Client: The target is Ac29 from Alphabaculovirus, possibly just one domain of it, and the binder is a nanobody.

Target sequence: MPALYKIYQKKEGERRRKLINQSQNDDLRRQLNEIMQIKKTLSIKIEHWERIKQITKDPREISEIERKLQCMRMEFLNFSTNKF

Starting nanobody: AVQLQASGGGFVQPGGSLRLSCAASGFTDGISKMGWFRQAPGKEREFVSAIFWGSGIAYYADSVKGRFTISRDNSKNTVYLQMNSLRAEDTATYYCAAKVYIVTSSGYTVQKIYWGQGTQVTVSS

The predicted pose of the binder on its target:
Amino acid sequence: MPALYKIYQKKEGERRRKLINQSQNDDLRRQLNEIMQIKKTLSIKIEHWERIKQITKDPREISEIERKLQCMRMEFLNFSTNKF
Amino acid sequence: AVQLQASGGGFVQPGGSLRLSCAASGFTDGISKMGWFRQAPGKEREFVSAIFWGSGIAYYADSVKGRFTISRDNSKNTVYLQMNSLRAEDTATYYCAAKVYIVTSSGYTVQKIYWGQGTQVTVSS
Repeated sequence: MPALYKIYQKKEGERRRKLINQSQNDDLRRQLNEIMQIKKTLSIKIEHWERIKQITKDPREISEIERKLQCMRMEFLNFSTNKF
Repeated sequence: AVQLQASGGGFVQPGGSLRLSCAASGFTDGISKMGWFRQAPGKEREFVSAIFWGSGIAYYADSVKGRFTISRDNSKNTVYLQMNSLRAEDTATYYCAAKVYIVTSSGYTVQKIYWGQGTQVTVSS
């Protein structure tokens, strides 16, 4: 799972950079930058909660943090601007 | 199943404000995000705004950026849309939507979208 996820992220990033370099459309570039900023914010929040989980001892709190992380990871994988 | 109840629509003059609410009930544990769409007569339904349930990150259609604000109250399973500086072109039926995370019996993860009945917003002089 992590290796395949990383491969998808690398290939998607390469394609997006190619589109930006080939395009003179400022609207497409703005949309891609917005997507990248939202995903960056989400990954920071995911990393924050992963660190909190590492130091948490109460099993009920660990379970709640895992639920939050699962939701945020799905958000990261499936995010598409202007689509629900 | 998830049931969505939208409210807060009404009649308002240009430049005015309205606040929409949408409460989710039923089996809400898998909600991944909630959002708003709108449809004017004779037009296709269009995306307005959404908020990720876990992270709280919000995003908007270009036509409403800077004027509309989406927010959530997770304890009430409710999403809000604050609509400011309303224009005639904002006139539409506004629909609340919830995207829900579902694990199938075969172990695959799918997302399903539930829709509310809608609330009318009319912006006119």

Where does the nanobody sit?

Consultant: Against a helical surface that includes target Leu42, Lys45, Met72, Met74 and Glu75, and a tail ending in Phe84. CDR2 covers much of the helical part, while all three CDRs and the framework surround Phe84. Numbering is sequential along each chain, not by an antibody scheme. All structures and binding effects here are predicted; none is measured. Each variant is built on and compared with the best design so far, the template.

Client: How does mutating binder tyrosine 101 to phenylalanine look for binding?

Consultant: Unremarkable, with predicted binding unchanged. Either ring at this CDR3 position rests against target Met74, so the hydroxyl seems dispensable in this template.

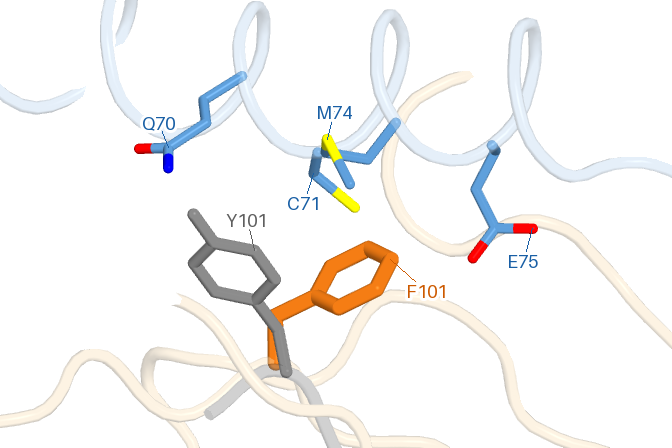
Tyrosine 101 (gray) to phenylalanine (orange), with target Gln70, Cys71, Met74 and Glu75 in blue. In every panel, a dashed line is a polar contact in that particular model; the text goes by what most predictions agree on, which may be fewer bonds.

Client: Describe the predicted binding consequence of glycine 54 to asparagine.

Consultant: None. In CDR2, the Gly54 backbone hydrogen-bonds to target Glu75. Asparagine gives up that bond but lies against target Lys68 and Met72, so gain and loss may cancel. Binder Lys65 also comes near the similarly charged target Arg30.

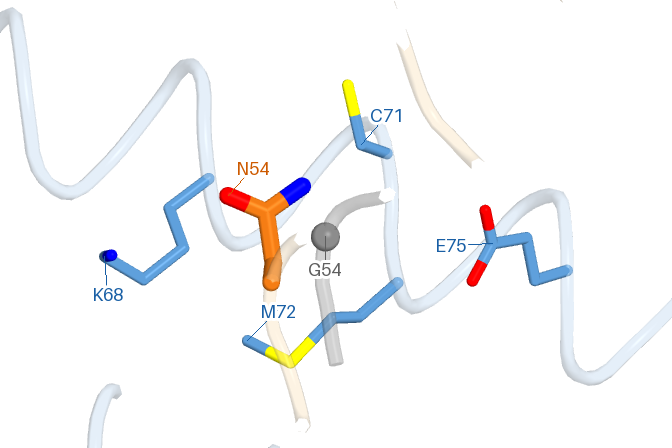
Glycine 54 to asparagine, with target Lys68, Cys71, Met72 and Glu75.

Client: How does serine 32 to glutamine alter the way the binder recognises the target?

Consultant: Modelled recognition is unchanged. Ser32 in CDR1 only grazes target Glu75, and the longer glutamine merely brushes Met74 as well.

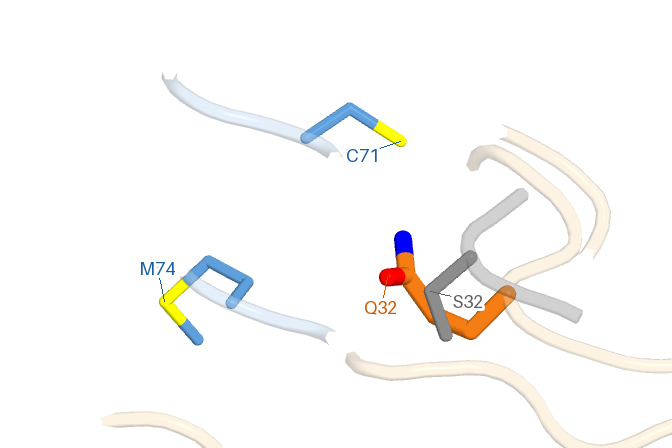
Serine 32 to glutamine, with target Cys71 and Met74.

Client: Can the tyrosine 59 to lysine variant out-bind the template?

Consultant: No, it ties in the predictions. Tyr59 in CDR2 leans on target Ile38 and Phe79 and hydrogen-bonds to the Lys83 backbone. Lysine keeps only glancing contact, and binder Asp62 and Lys65 lose their salt bridges to target Arg30 and Glu34. A possible repulsion between Asp62 and Glu34 also goes, but the contacts hardly explain the tie.

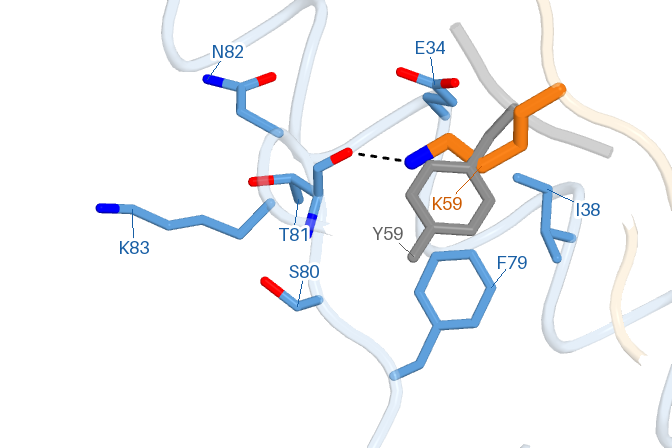
Tyrosine 59 to lysine, with target Glu34, Ile38, Phe79 and Lys83.

Client: Where does the lysine 99 to tryptophan variant land relative to the template?

Consultant: Below it in predicted binding. Lys99 in CDR3 lies along target Phe84 and hydrogen-bonds to its backbone. The variant cannot be placed reliably, so it is only an inference that the rigid, bulky indole crowds Phe84.

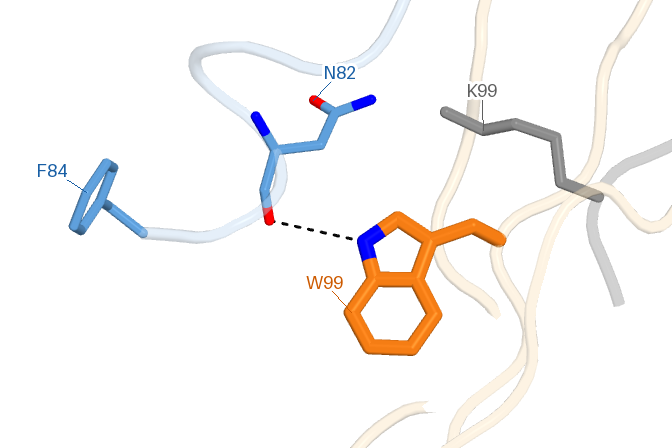
Lysine 99 to tryptophan, with target Asn82 and Phe84.

Client: How does alanine 50 to leucine look?

Consultant: Neutral, with computed binding about the same. Both side chains at this CDR2 position touch target Phe84, which suggests some spare room. Binder Tyr59 meanwhile trades its contact with target Phe79 and its bond to Lys83 for contacts with Glu34 and Asn82.

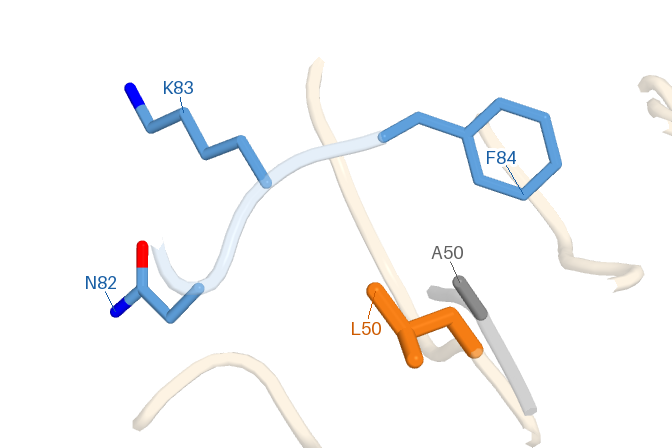
Alanine 50 to leucine, with target Asn82, Lys83 and Phe84.

Client: What is the expected binding consequence of serine 32 to tyrosine?

Consultant: None. Where serine skims target Glu75, the ring also reaches Cys71 and Asn78, but settles against none of them. Extra size alone seems to offer little here.

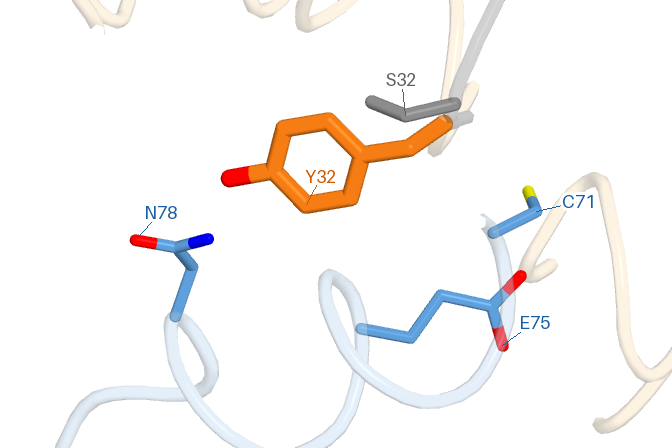
Serine 32 to tyrosine, with target Cys71, Glu75 and Asn78.

Client: How does alanine 98 to isoleucine alter recognition?

Consultant: Predicted recognition stays the same. This CDR3 residue is at the fringe of target Phe84 either way, so the added hydrophobic bulk finds no real partner on the target. Binder Tyr59 slips off target Phe79 without evident cost.

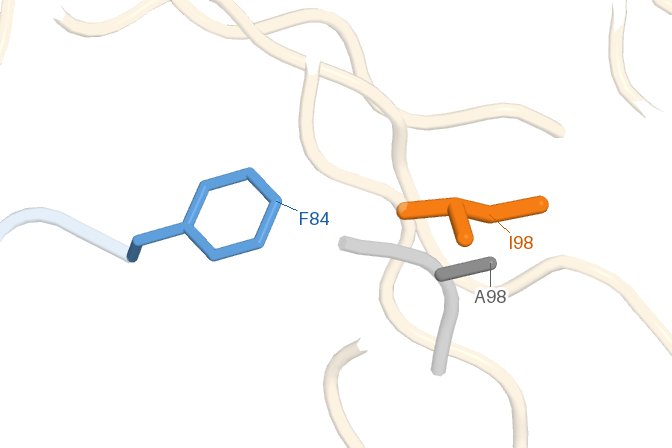
Alanine 98 to isoleucine, with target Phe84.

Client: Can the isoleucine 57 to threonine variant out-bind the template?

Consultant: No, it is predicted to fall short. Ile57 in CDR2 nestles against target Thr41 and Leu42, whereas the variant has no dependable bound arrangement. Threonine keeps the branching but is smaller and more polar, probably a poorer cover for that patch.

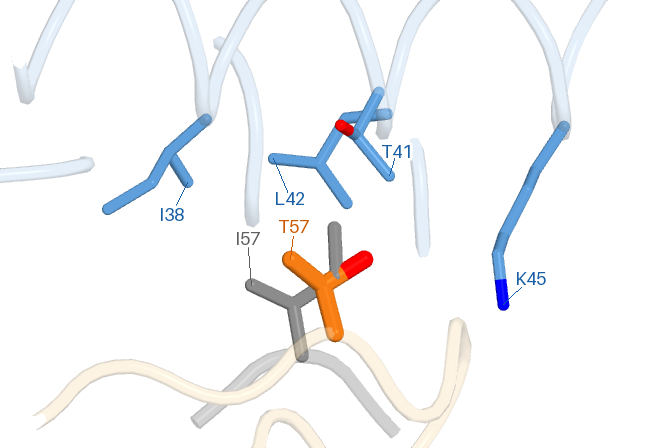
Isoleucine 57 to threonine, with target Ile38, Thr41, Leu42 and Lys45.

Client: Where does isoleucine 31 to methionine land?

Consultant: On par with the template in modelled binding. Ile31 in CDR1 scarcely reaches target Cys71, and methionine makes no lasting contact, so there seems little to lose. Binder Asp62 also moves clear of target Glu34.

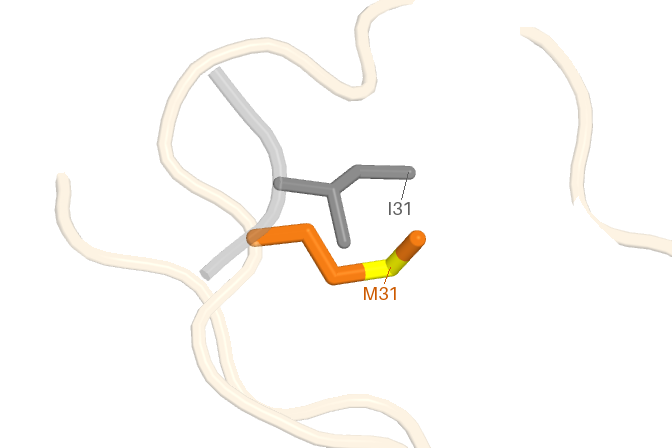
Isoleucine 31 to methionine, with no target residue near enough to draw.

Client: How does isoleucine 57 to serine look for binding?

Consultant: Poor; predicted binding deteriorates, and no trustworthy complex emerges. Serine lacks most of the hydrocarbon that isoleucine lays against target Thr41 and Leu42. Together with threonine, it suggests this position needs nonpolar bulk.

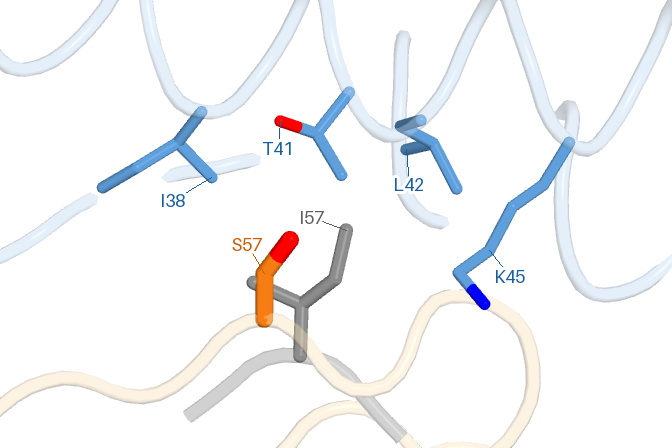
Isoleucine 57 to serine, with target Ile38, Thr41, Leu42 and Lys45.

Client: Give me a verdict on the computed binding effect of tyrosine 101 to methionine.

Consultant: None. The flexible methionine does not maintain the ring's contact with target Met74, so that packing apparently contributes little in this template.

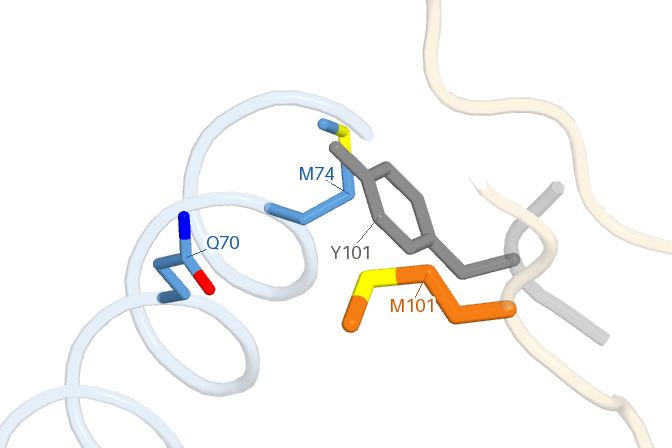
Tyrosine 101 to methionine, with target Gln70 and Met74.

Client: How does glycine 54 to threonine alter recognition?

Consultant: Predicted recognition improves, and this variant becomes the template. Threonine retains glycine's backbone hydrogen bond to target Glu75 while fitting against Lys68, Cys71 and Met72. Asparagine adds packing too but loses the bond, so the benefit plausibly comes from having both.

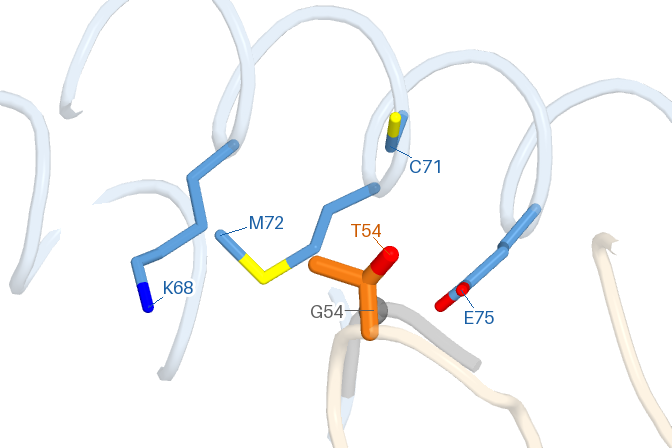
Glycine 54 to threonine, with target Lys68, Cys71, Met72 and Glu75.

Client: Can the isoleucine 57 to proline variant out-bind this template?

Consultant: No, its computed binding falls short. Proline meets target Thr41, Leu42 and Lys45, as isoleucine now does. However, binder Thr54 loses touch with target Lys68, and binder Tyr59 with target Phe79. Proline restricts the backbone and lacks an amide hydrogen, so it may distort CDR2.

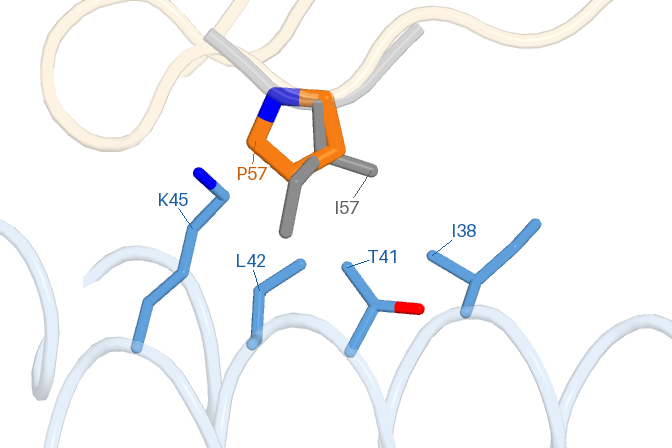
Isoleucine 57 to proline, with target Ile38, Thr41, Leu42 and Lys45.

Client: Where does isoleucine 113 to threonine land relative to the template?

Consultant: Above it in predicted binding, so Thr113 joins Thr54 in the template. Both side chains at this CDR3 position contact target Phe84, and binder Lys99 loses its hydrogen bond to that residue. The contacts don't explain the gain, though a smaller, polar neighbour might suit the target's chain end.

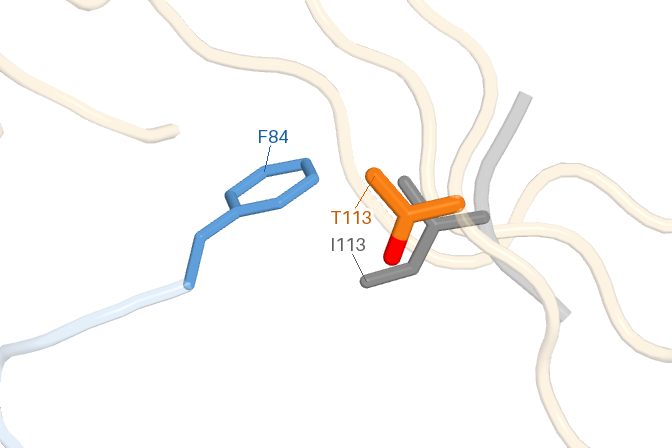
Isoleucine 113 to threonine, with target Phe84.

Client: How does serine 55 to threonine look?

Consultant: Poor; modelled binding weakens. Ser55 in CDR2 touches target Met72, hydrogen-bonds through its backbone to Lys45 and Glu75, and offers Glu75 its hydroxyl too. Threonine keeps the side-chain bond and adds packing with Leu42 and Lys45, but the backbone bonds vanish, perhaps because the methyl displaces the turn. A new bond from binder Gln111 to target Asn78 does not make up for it.

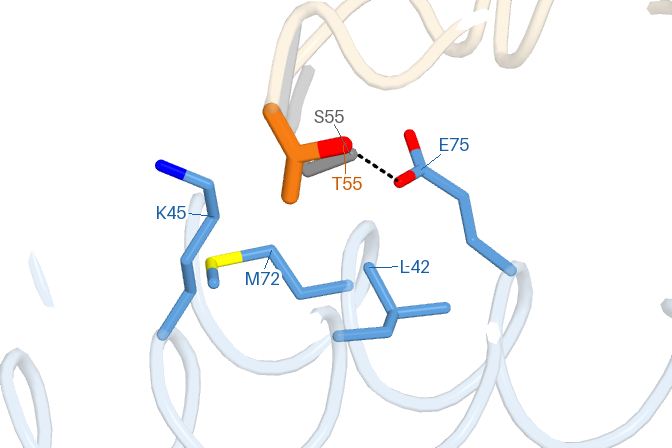
Serine 55 to threonine, with target Leu42, Lys45, Met72 and Glu75.

Client: Describe the binding consequence of serine 32 to aspartate.

Consultant: Improvement, and the predicted gain is large, so Asp32 enters the template. Its own contact doesn't explain this: serine's faint touch on target Glu75 becomes a meeting of negative charges, normally unfavorable. But binder Tyr101 gains a hydrogen bond to the backbone of target Met74. Aspartate may help indirectly by repositioning the loops, a benefit that glutamine and tyrosine do not show on the starting template.

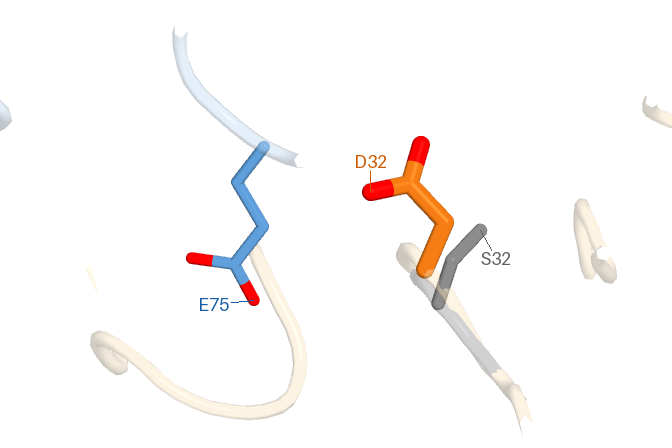
Serine 32 to aspartate, with target Glu75.

Client: How does serine 55 to arginine alter recognition?

Consultant: Predicted recognition worsens sharply, and the variant finds no convincing position on the target. Arginine might seem a natural partner for target Glu75, but it probably cannot fit where serine bonds to Lys45 and Glu75. Even threonine appears too big there.

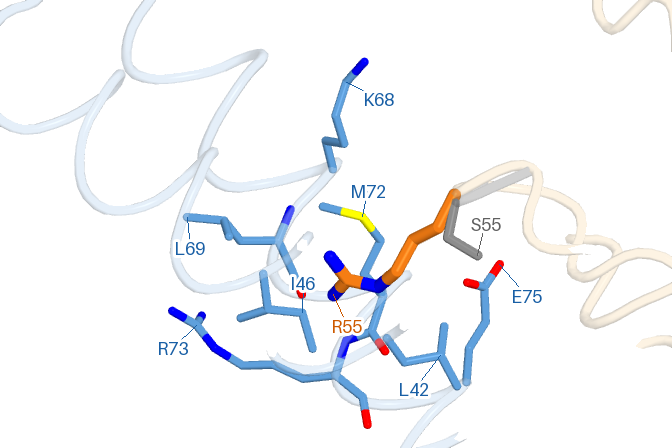
Serine 55 to arginine, overlaid on the template's pose, with target Leu42, Ile46, Met72 and Glu75.

Client: Can the glycine 35 to tryptophan variant out-bind the template?

Consultant: No, it falls far short in the predictions. Gly35 in CDR1 hardly meets target Phe84, whereas tryptophan presses against it and bonds to its backbone, to which binder Lys33 now bonds too. Yet binder Lys33 and Phe37 lose their packing with Phe84, and binder Phe47 with target Lys83. The indole probably occupies space that Phe84 needs.

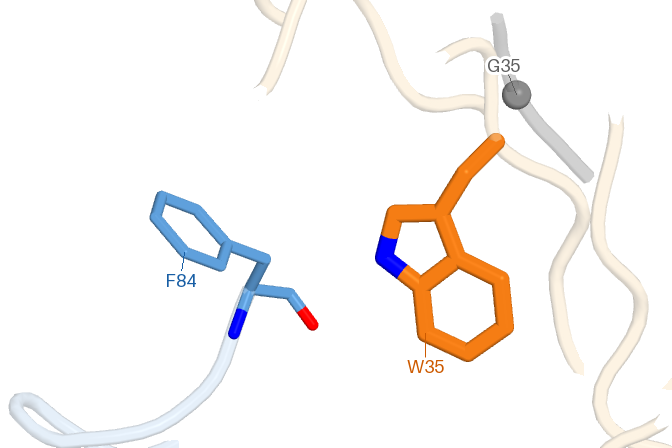
Glycine 35 to tryptophan, with target Phe84.

Client: Which design is best overall?

Consultant: The one combining glycine 54 to threonine, isoleucine 113 to threonine and serine 32 to aspartate. It is predicted to bind far better than the start, with a confidently modelled interface.

Its sequence is: AVQLQASGGGFVQPGGSLRLSCAASGFTDGIDKMGWFRQAPGKEREFVSAIFWTSGIAYYADSVKGRFTISRDNSKNTVYLQMNSLRAEDTATYYCAAKVYIVTSSGYTVQKTYWGQGTQVTVSS

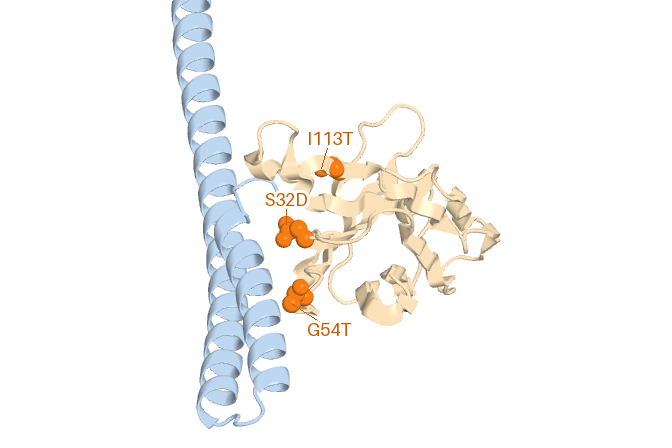
The final complex, with the target pale blue, the binder pale orange and the mutated side chains as orange spheres.

Client: So what does this target want from a binder?

Consultant: The predictions favor an open pocket for target Phe84, lined by binder Lys33, Phe37, Phe47, Ala50, Ala97, Lys99 and Thr113, with Gly35 leaving room. On the helices, they favor binder Phe52 and a nonpolar Ile57 against target Leu42, and a compact Thr54 and small Ser55 whose backbones bond to target Glu75. They also favor aspartate at binder position 32, perhaps through Tyr101, which ends up hydrogen-bonded to target Met74 and Asn78.

Binder positions 31, 50, 59, 98 and 101 tolerate the mutations tried on the starting design. The predictions argue against tryptophan at 35 or 99, small polar residues or proline at 57, and enlarging the side chain at 55.